How do you grip a protein surface that is greasy in one place and negatively charged right next door? That is the problem posed by this largely helical site on a BLUF domain-containing protein from Hyphomicrobiales. A binder has to cover nonpolar side chains without stranding nearby acidic groups away from water or a polar partner.

The target sequence: MRFERQRFPLENFTPRRTDPQPTEDRVQSLTRLVYSSESRLVEENRTAELKRMLSTARRLNEDNGITGFLLATTGAFAQVLEGRKETVEETYGRIMLDPRHDNLNLLLDTPIGARIFDKWAMGFADADGTKAFIFGLYGVTPDNDLHRQPLDTVMDLASQFSADHIGK

The starting minibinder, 71 residues long: MSSREEEIIEILTETALALREILLVLKEEKRQLDAEIAAGPSEETREERRIVQAAIDIVKSTKSKIVNLLQ

This is the structural model for those sequences.
Amino acid sequence: MRFERQRFPLENFTPRRTDPQPTEDRVQSLTRLVYSSESRLVEENRTAELKRMLSTARRLNEDNGITGFLLATTGAFAQVLEGRKETVEETYGRIMLDPRHDNLNLLLDTPIGARIFDKWAMGFADADGTKAFIFGLYGVTPDNDLHRQPLDTVMDLASQFSADHIGK
Amino acid sequence: MSSREEEIIEILTETALALREILLVLKEEKRQLDAEIAAGPSEETREERRIVQAAIDIVKSTKSKIVNLLQ
Repeated sequence: MRFERQRFPLENFTPRRTDPQPTEDRVQSLTRLVYSSESRLVEENRTAELKRMLSTARRLNEDNGITGFLLATTGAFAQVLEGRKETVEETYGRIMLDPRHDNLNLLLDTPIGARIFDKWAMGFADADGTKAFIFGLYGVTPDNDLHRQPLDTVMDLASQFSADHIGK
Repeated sequence: MSSREEEIIEILTETALALREILLVLKEEKRQLDAEIAAGPSEETREERRIVQAAIDIVKSTKSKIVNLLQ
């Protein structure tokens, strides 16, 4: 889709030797928003709550043209959202009100030219079992959890797990 | 798992951690170059920034390959 061009429509009618307007490609203003937060999930229900969060996020993101990636540890979340500016901001507004986390830290909100996570309504990686080891290789540990990490750590880790479909 | 396999995994783990530290340094240098370009762009500073970005890309790719082996 890259080209960059702009403007106009078709229809147009018109008589005769009037110049018709060229067809314009629709250009969407894409935004990437990244935040981290502290988890309020309790151990007994954590797995079930994560499943519900993902199911809801995937459905809504498909409806709204949002793609992204969610990272979770026992104590924290970090999430990347990509889509139209107005839609991403609206989605983040709902996320800020979700009682399953708090102390949100906005790490990025910027226009972008292309999505990174375009195949995912919401990709997901939880730092459990063997994945906890991988999170540690990116500097995410119990003493320095996701909500204390800079943007670059979140993006690198999400990109690593997004590429898990190796060999395709 | 054999003692040799354990040794290889240790080396790969140490290497992945070292590459992370290298990335932190390179990304900080990139931030400084981005600030210099914003304050007063020059072709020399832009060329340095391109070189640093290329190094970042190589180190990230190498680290990702190592992490894949450790998964």

The structures here are computed, so every effect on binding is a prediction rather than a measurement.

The target's Phe133, Ile134, Leu137 and Tyr138 form the greasy patch, while Asp152, Thr153, Asp156, Gln160 and Asp164 form a polar, acidic stripe. Two binder helices lie against them. Throughout, residues numbered above 100 belong to the target and the rest to the binder. Each candidate is built from and compared with the reference, the best design so far, and its substitutions carry forward only if it improves on that design.

Will the target be bound less tightly after Ala16Met + Lys60Arg?

Result: Yes, the prediction is weaker binding. In the starting binder, Ala16 on the first helix rests against the target's Leu137, and Lys60 on the second forms a salt bridge with Asp156. The candidate cannot be placed reliably on the target, so its contacts offer no explanation, and neither substitution can be singled out.

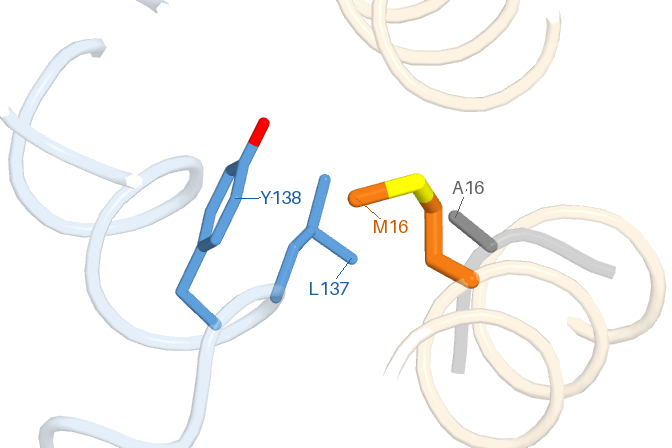
Ala16Met near Leu137 and Tyr138, with the old side chain in gray, the new one in orange and target residues in blue. In every panel, a dashed line is a polar contact in that particular model; the discussion ignores those that don't recur across predictions.

How does Ser3Glu affect this binder compared with the reference?

Result: It probably matches the reference. Position 3 sits at the beginning of the first helix, where neither serine nor glutamate keeps in contact with the target. The starting design stays.

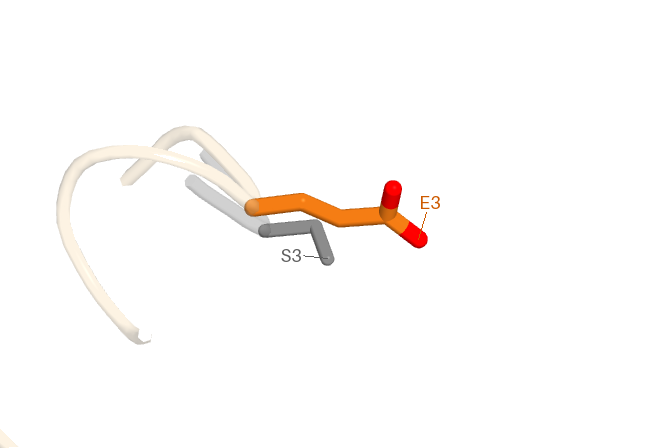
Ser3Glu, with no target residue close enough to draw.

Might Lys27Leu + Ser64Thr make this a weaker binder?

Result: Not weaker; it is predicted to be stronger, in fact. Leu27 still lies against the target's Asp152 but gives up lysine's salt bridge to Asp156. Thr64 only grazes Gln160, to which serine made a hydrogen bond. Elsewhere, the binder's Arg20 gains a hydrogen bond to Thr153 and Lys60 settles against Asp156, which may outweigh those losses. Both substitutions enter the new reference, with the credit undivided.

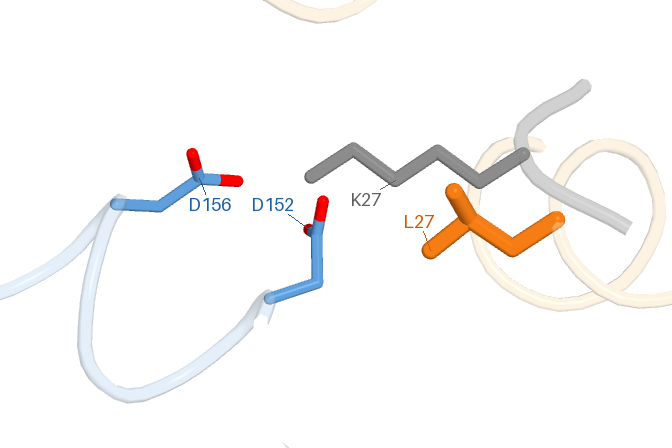
Lys27Leu beside the target's Asp152 and Asp156.

Will the target be held less tightly after Leu17Phe?

Result: Yes, less tightly, as modelled. Both side chains reach from the first helix to the target's Leu137. The contacts do not explain the drop, though a flat, rigid ring may fit there less well than leucine.

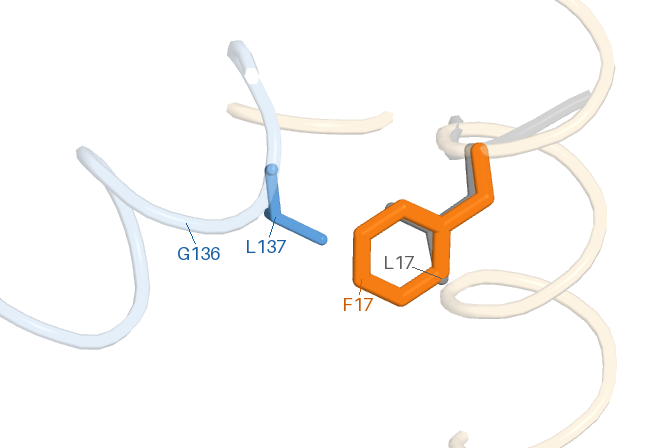
Leu17Phe beside the target's Gly136 and Leu137.

How does Leu23Val compare with the reference?

Result: It is expected to do about as well, and is not kept. Leu23 brushes the target's Asp152 and Asp156, while valine brushes only Asp152. The binder's Thr13 and Leu70 pick up Leu137 and Lys63 gains a salt bridge to Asp156, while Lys60 stops packing against that aspartate. This light contact seems to tolerate a smaller residue.

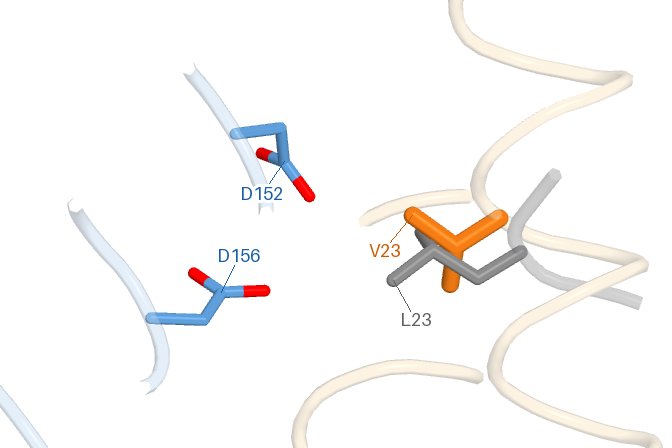
Leu23Val near the target's Asp152 and Asp156.

Does Gln71Gly make this a weaker binder?

Result: Yes, a weaker one is predicted. The binder's last residue, Gln71, lies against the target's Ile134 and hydrogen-bonds to Asp164. Glycine loses that bond and scarcely reaches Ile134. Lys63 also loses its packing against Tyr138, although Leu70 gains Leu137. Even at the chain's end, a side chain appears to be useful.

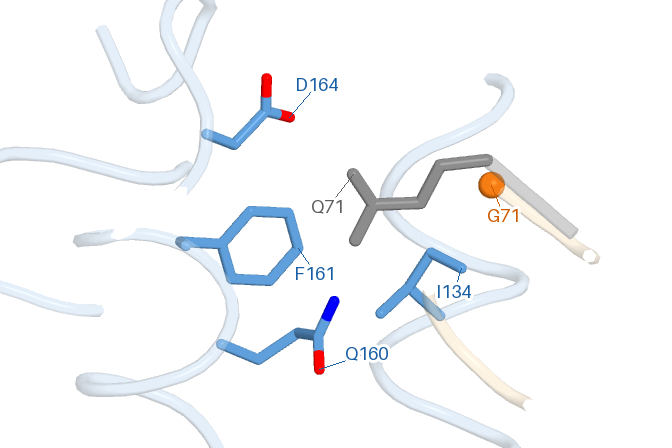
Gln71Gly with the target's Ile134, Gln160, Phe161 and Asp164.

Will the grip on the target loosen after Leu17Val?

Result: Yes, the computed grip is looser. Valine, one carbon smaller, only skims the target's Leu137, and the binder's Lys60 and Lys63 lose their packing against Asp156 and Tyr138. Since phenylalanine also falls short, position 17 seems to need leucine's size and shape as well as its greasiness.

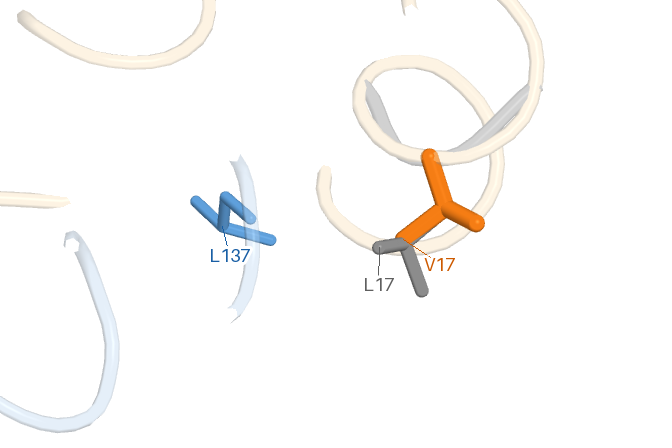
Leu17Val near the target's Leu137, with the old binder laid onto the new pose.

How does Gln71Thr fare against the reference?

Result: It probably underperforms the reference. Threonine keeps the contact with the target's Ile134 but not the hydrogen bond to Asp164. Among other shifts, the binder's Thr13 trades Phe133 for Leu137, and Lys63 gains a salt bridge to Asp156. Like glycine, threonine may be too short to span this end of the site.

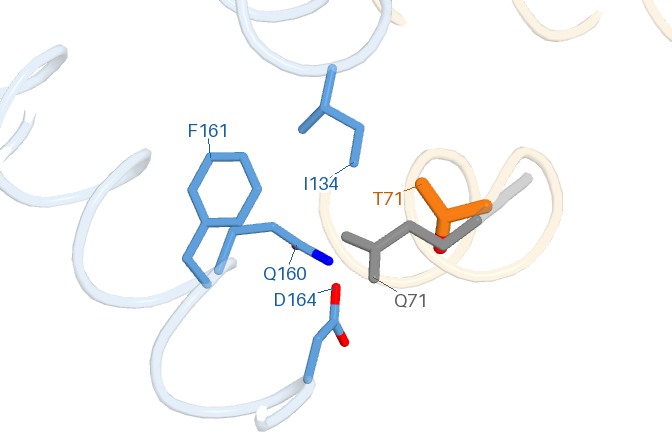
Gln71Thr with the target's Ile134, Gln160, Phe161 and Asp164.

Might Leu27Tyr weaken the binder?

Result: No, it is predicted to strengthen it. Leucine rests only against the target's Asp152. Tyrosine lies against both Asp152 and Asp156 and hydrogen-bonds to the latter, though Lys60 loses its packing there. A broad ring tipped with a hydroxyl plausibly suits the acidic stripe, because it covers surface while offering a carboxylate a partner. Tyr27 joins the reference.

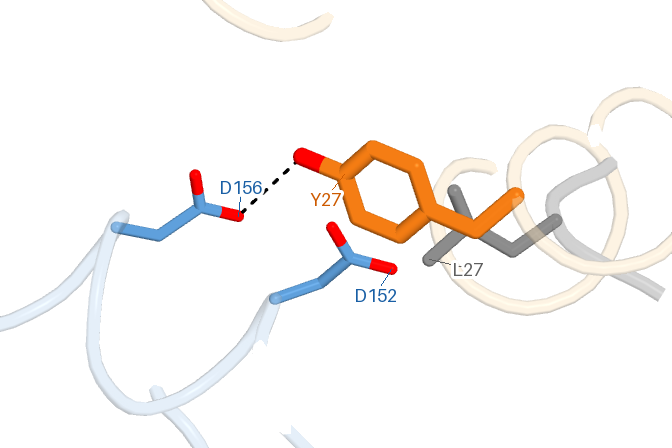
Leu27Tyr beside the target's Asp152 and Asp156.

Will the target be bound less tightly after Arg20Gln?

Result: No, more tightly, according to the prediction. From the middle of the first helix, glutamine keeps arginine's hydrogen bonds to the target's Tyr138 backbone and Thr153, along with its packing against Tyr138. Only the Gly139 contact goes. No new contact explains the gain, but a shorter side chain may sacrifice less freedom to make the same bonds. Gln20 is carried forward.

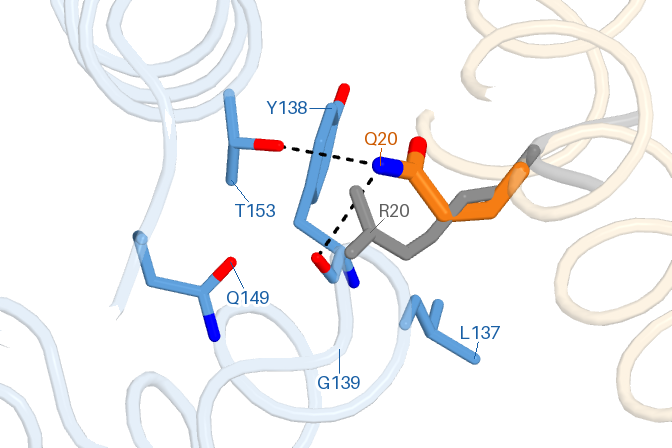
Arg20Gln among the target's Leu137, Tyr138, Gly139, Gln149 and Thr153.

How does Leu17Tyr + Gln20Trp affect this binder?

Result: It is expected to fall below the reference. Tyr17 still meets the target's Leu137. Trp20 keeps the bond to the Tyr138 backbone and presses against Tyr138, Thr153 and Asp156, but loses the hydrogen bond to Thr153. The binder's Val67 also loses Leu137 and Tyr138. The added bulk may hold the second helix away, though the blame cannot be divided between the rings.

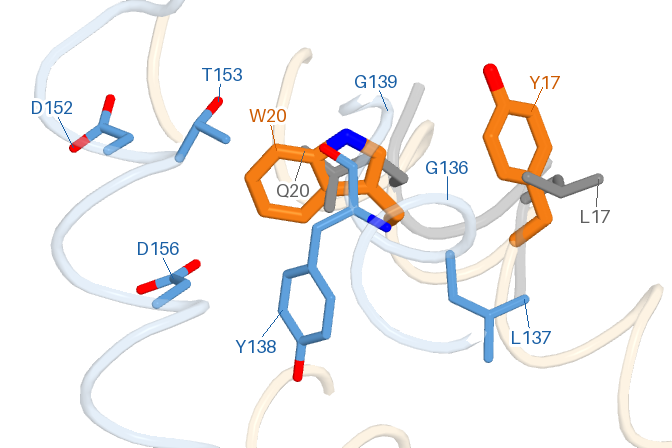
Leu17Tyr + Gln20Trp with target residues including Leu137, Tyr138, Thr153 and Asp156.

Does Ala16Met on its own make a weaker binder?

Result: Yes, far weaker, as modelled. Alanine only just reaches the target's Leu137 in this reference, whereas methionine packs against Leu137 and Tyr138. However, the binder's Gln20 and Lys63 lose their hydrogen bonds to the backbone of Tyr138 and Leu137, respectively, and Thr13 leaves Phe133. New contacts, including a bond from Gln20 to Asp156, apparently cannot compensate. Methionine may act as a wedge, gaining contact at its neighbours' expense.

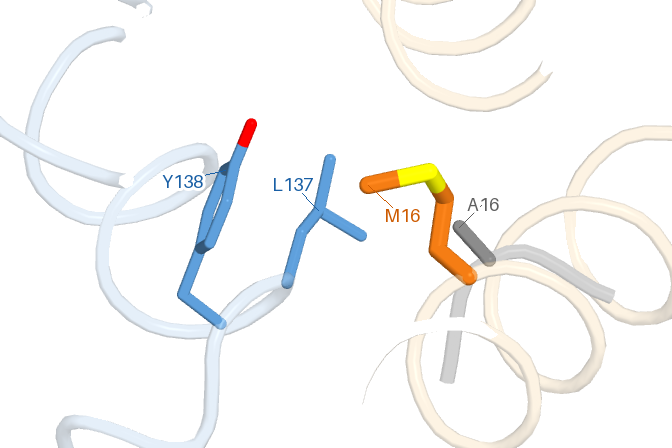
Ala16Met beside the target's Leu137 and Tyr138.

Will the target be held less tightly after Thr13Tyr + Asn68Thr?

Result: Yes, looser binding is predicted. Tyr13 retains threonine's contact with the target's Phe133 and adds Leu137, while Thr68 hydrogen-bonds to Gln160 as asparagine does. These contacts do not account for the decline, and either substitution could be responsible.

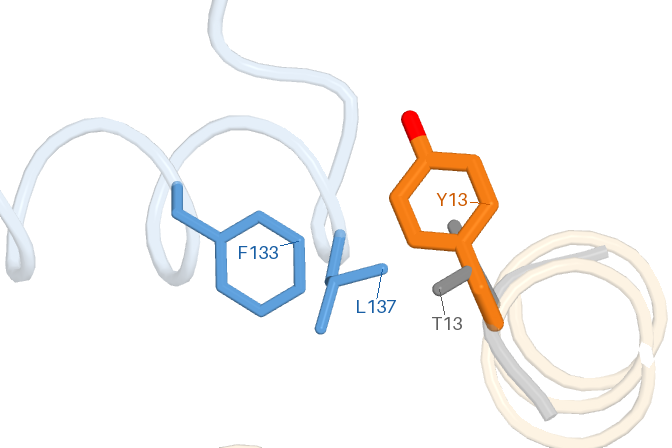
Thr13Tyr near the target's Phe133 and Leu137.

How does Glu21Asp + Thr64Ser compare with the reference?

Result: It probably performs about equally, so the reference stands. Neither acid at position 21 steadily engages the target. Ser64 restores the hydrogen bond to the target's Gln160, while Lys60 gains packing against Asp156 and Val67 loses Leu137. The tie hints that Thr64 matters little in the present design.

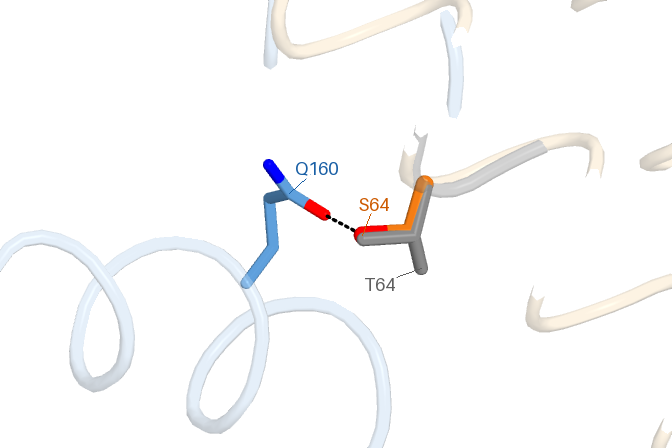
Thr64Ser near the target's Gln160, with the old binder laid onto the new pose.

Might Lys63Glu make this a weaker binder?

Result: Yes, a much weaker one is predicted. From the second helix, Lys63 hydrogen-bonds to the backbone of the target's Leu137 and lies along Tyr138. The candidate has no dependable modelled position, so the cause must be inferred. Glutamate cannot donate that bond, and it brings negative charge toward an already acidic surface.

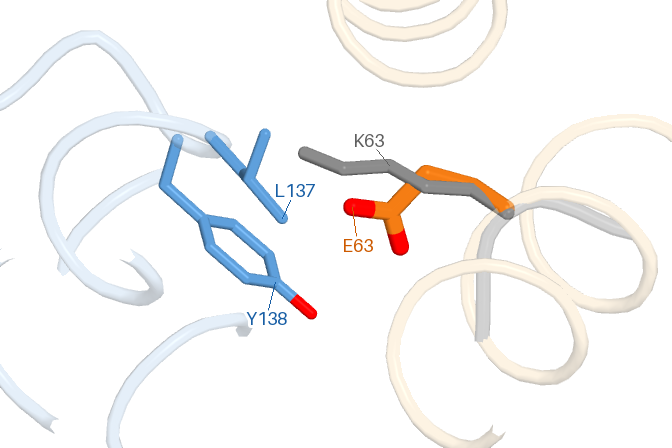
Lys63Glu near the target's Leu137 and Tyr138, with the variant laid onto the earlier design's pose.

Will the grip on the target loosen after Arg31Ala + Leu70Phe?

Result: No, the computed grip is about equally tight. Ala31 gives up arginine's salt bridge to the target's Asp152, while Phe70 keeps Phe133 and adds Leu137. The binder's Gln71 gains a bond to Gln160, and Val67 loses Leu137. A loss and a gain may cancel, or both may be minor. Neither substitution is kept.

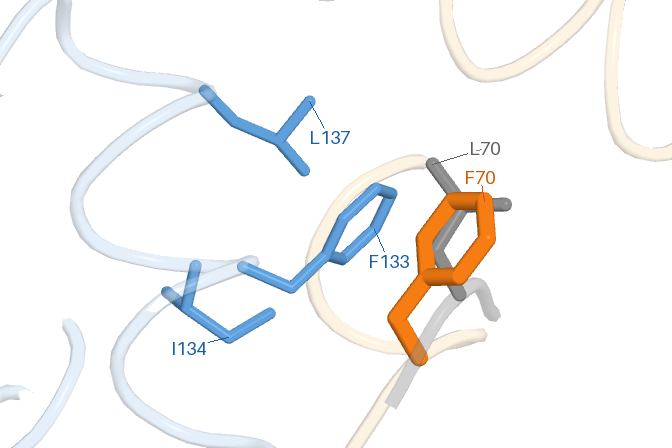
Leu70Phe with the target's Phe133, Ile134 and Leu137.

How does Gln71Met fare against the reference?

Result: It probably matches the reference, and glutamine stays. Methionine loses the hydrogen bond to the target's Asp164 but stretches across Ile134, Gln160, Phe161, Asp164 and Ile166. Set beside glycine and threonine, this suggests that reach matters here and that wider packing can stand in for the bond.

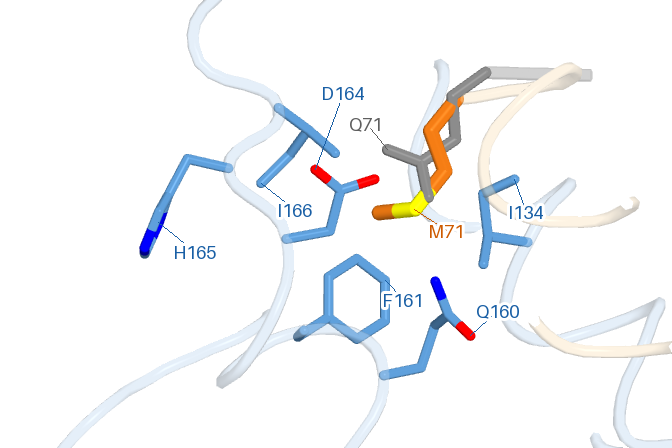
Gln71Met among the target's Ile134, Gln160, Phe161, Asp164, His165 and Ile166.

Does Leu23Phe weaken the binder?

Result: Yes, by a large predicted margin. Leucine just grazes the target's Asp156, whereas phenylalanine presses against Asp152. The binder's Tyr27 loses its hydrogen bond to Asp156 and picks up Pro150, and Lys63 loses its bond to the Leu137 backbone. Lys60 gains a salt bridge to Asp152, apparently too little to compensate. Since valine is tolerated, the likely problem is bulk shifting the interface.

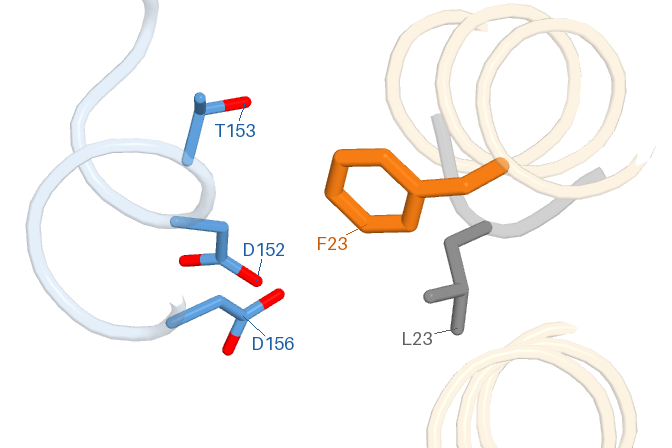
Leu23Phe near the target's Asp152, Thr153 and Asp156.

Will the target be bound less tightly after Gln20Phe?

Result: Yes, less tightly, as modelled. Phenylalanine lies against the target's Tyr138 and Gly139 but cannot make glutamine's hydrogen bonds to the Tyr138 backbone and Thr153. The binder's Gln71 also loses its bond to Asp164. Packing alone seems insufficient at position 20.

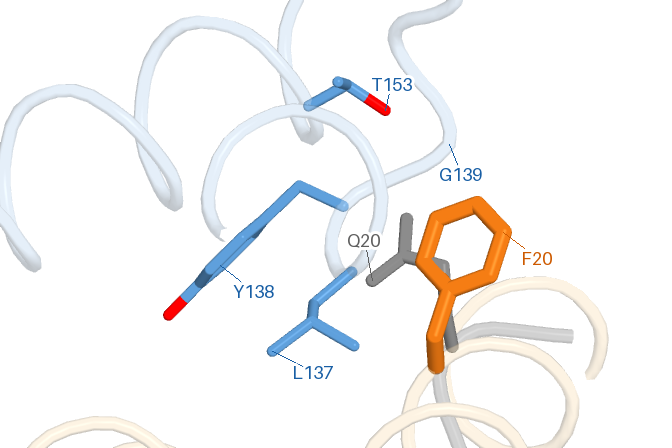
Gln20Phe with the target's Leu137, Tyr138, Gly139 and Thr153.

The best design overall differs from the start by Arg20Gln + Lys27Tyr + Ser64Thr. It is predicted to be far better than the starting binder, and its interface is modelled with confidence.

The final sequence: MSSREEEIIEILTETALALQEILLVLYEEKRQLDAEIAAGPSEETREERRIVQAAIDIVKSTKTKIVNLLQ

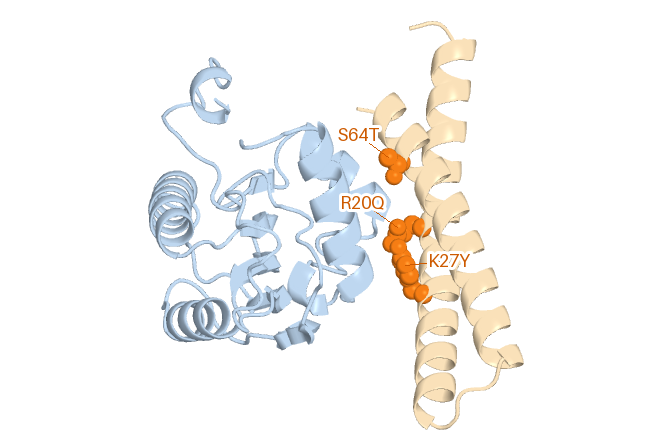
The whole final complex, with the target in pale blue, the binder in pale orange and side chains that differ from the start as orange spheres.

So what does this target want from a binder? Over the greasy patch, the predictions favor well-fitted side chains: the binder's Leu17 against Leu137, Thr13 and Leu70 against Phe133, and Val67 across Ile134, Leu137 and Tyr138. They also favor hydrogen-bond donors for that patch's backbone, with Lys63 reaching Leu137 and Gln20 linking Tyr138 to Thr153. Each of the steepest predicted declines removes either Lys63 or its backbone bond.

Along the acidic stripe, the predictions favor tyrosine at binder position 27, where it both covers surface and bonds to the target's Asp156. Lys60 pairs with Asp156, Asn68 with Gln160 and Arg31 with Asp152, though that last bridge appears dispensable alongside Leu70Phe. Position 71 does best with a long side chain, either glutamine or methionine.

The predictions argue against bulk at binder positions 16 and 23, a smaller or aromatic replacement for Leu17, a nonpolar ring at 20, an acid at 63 and a short residue at 71. On this surface, extra contact looks like a poor trade when it costs the hydrogen bonds to the target's backbone.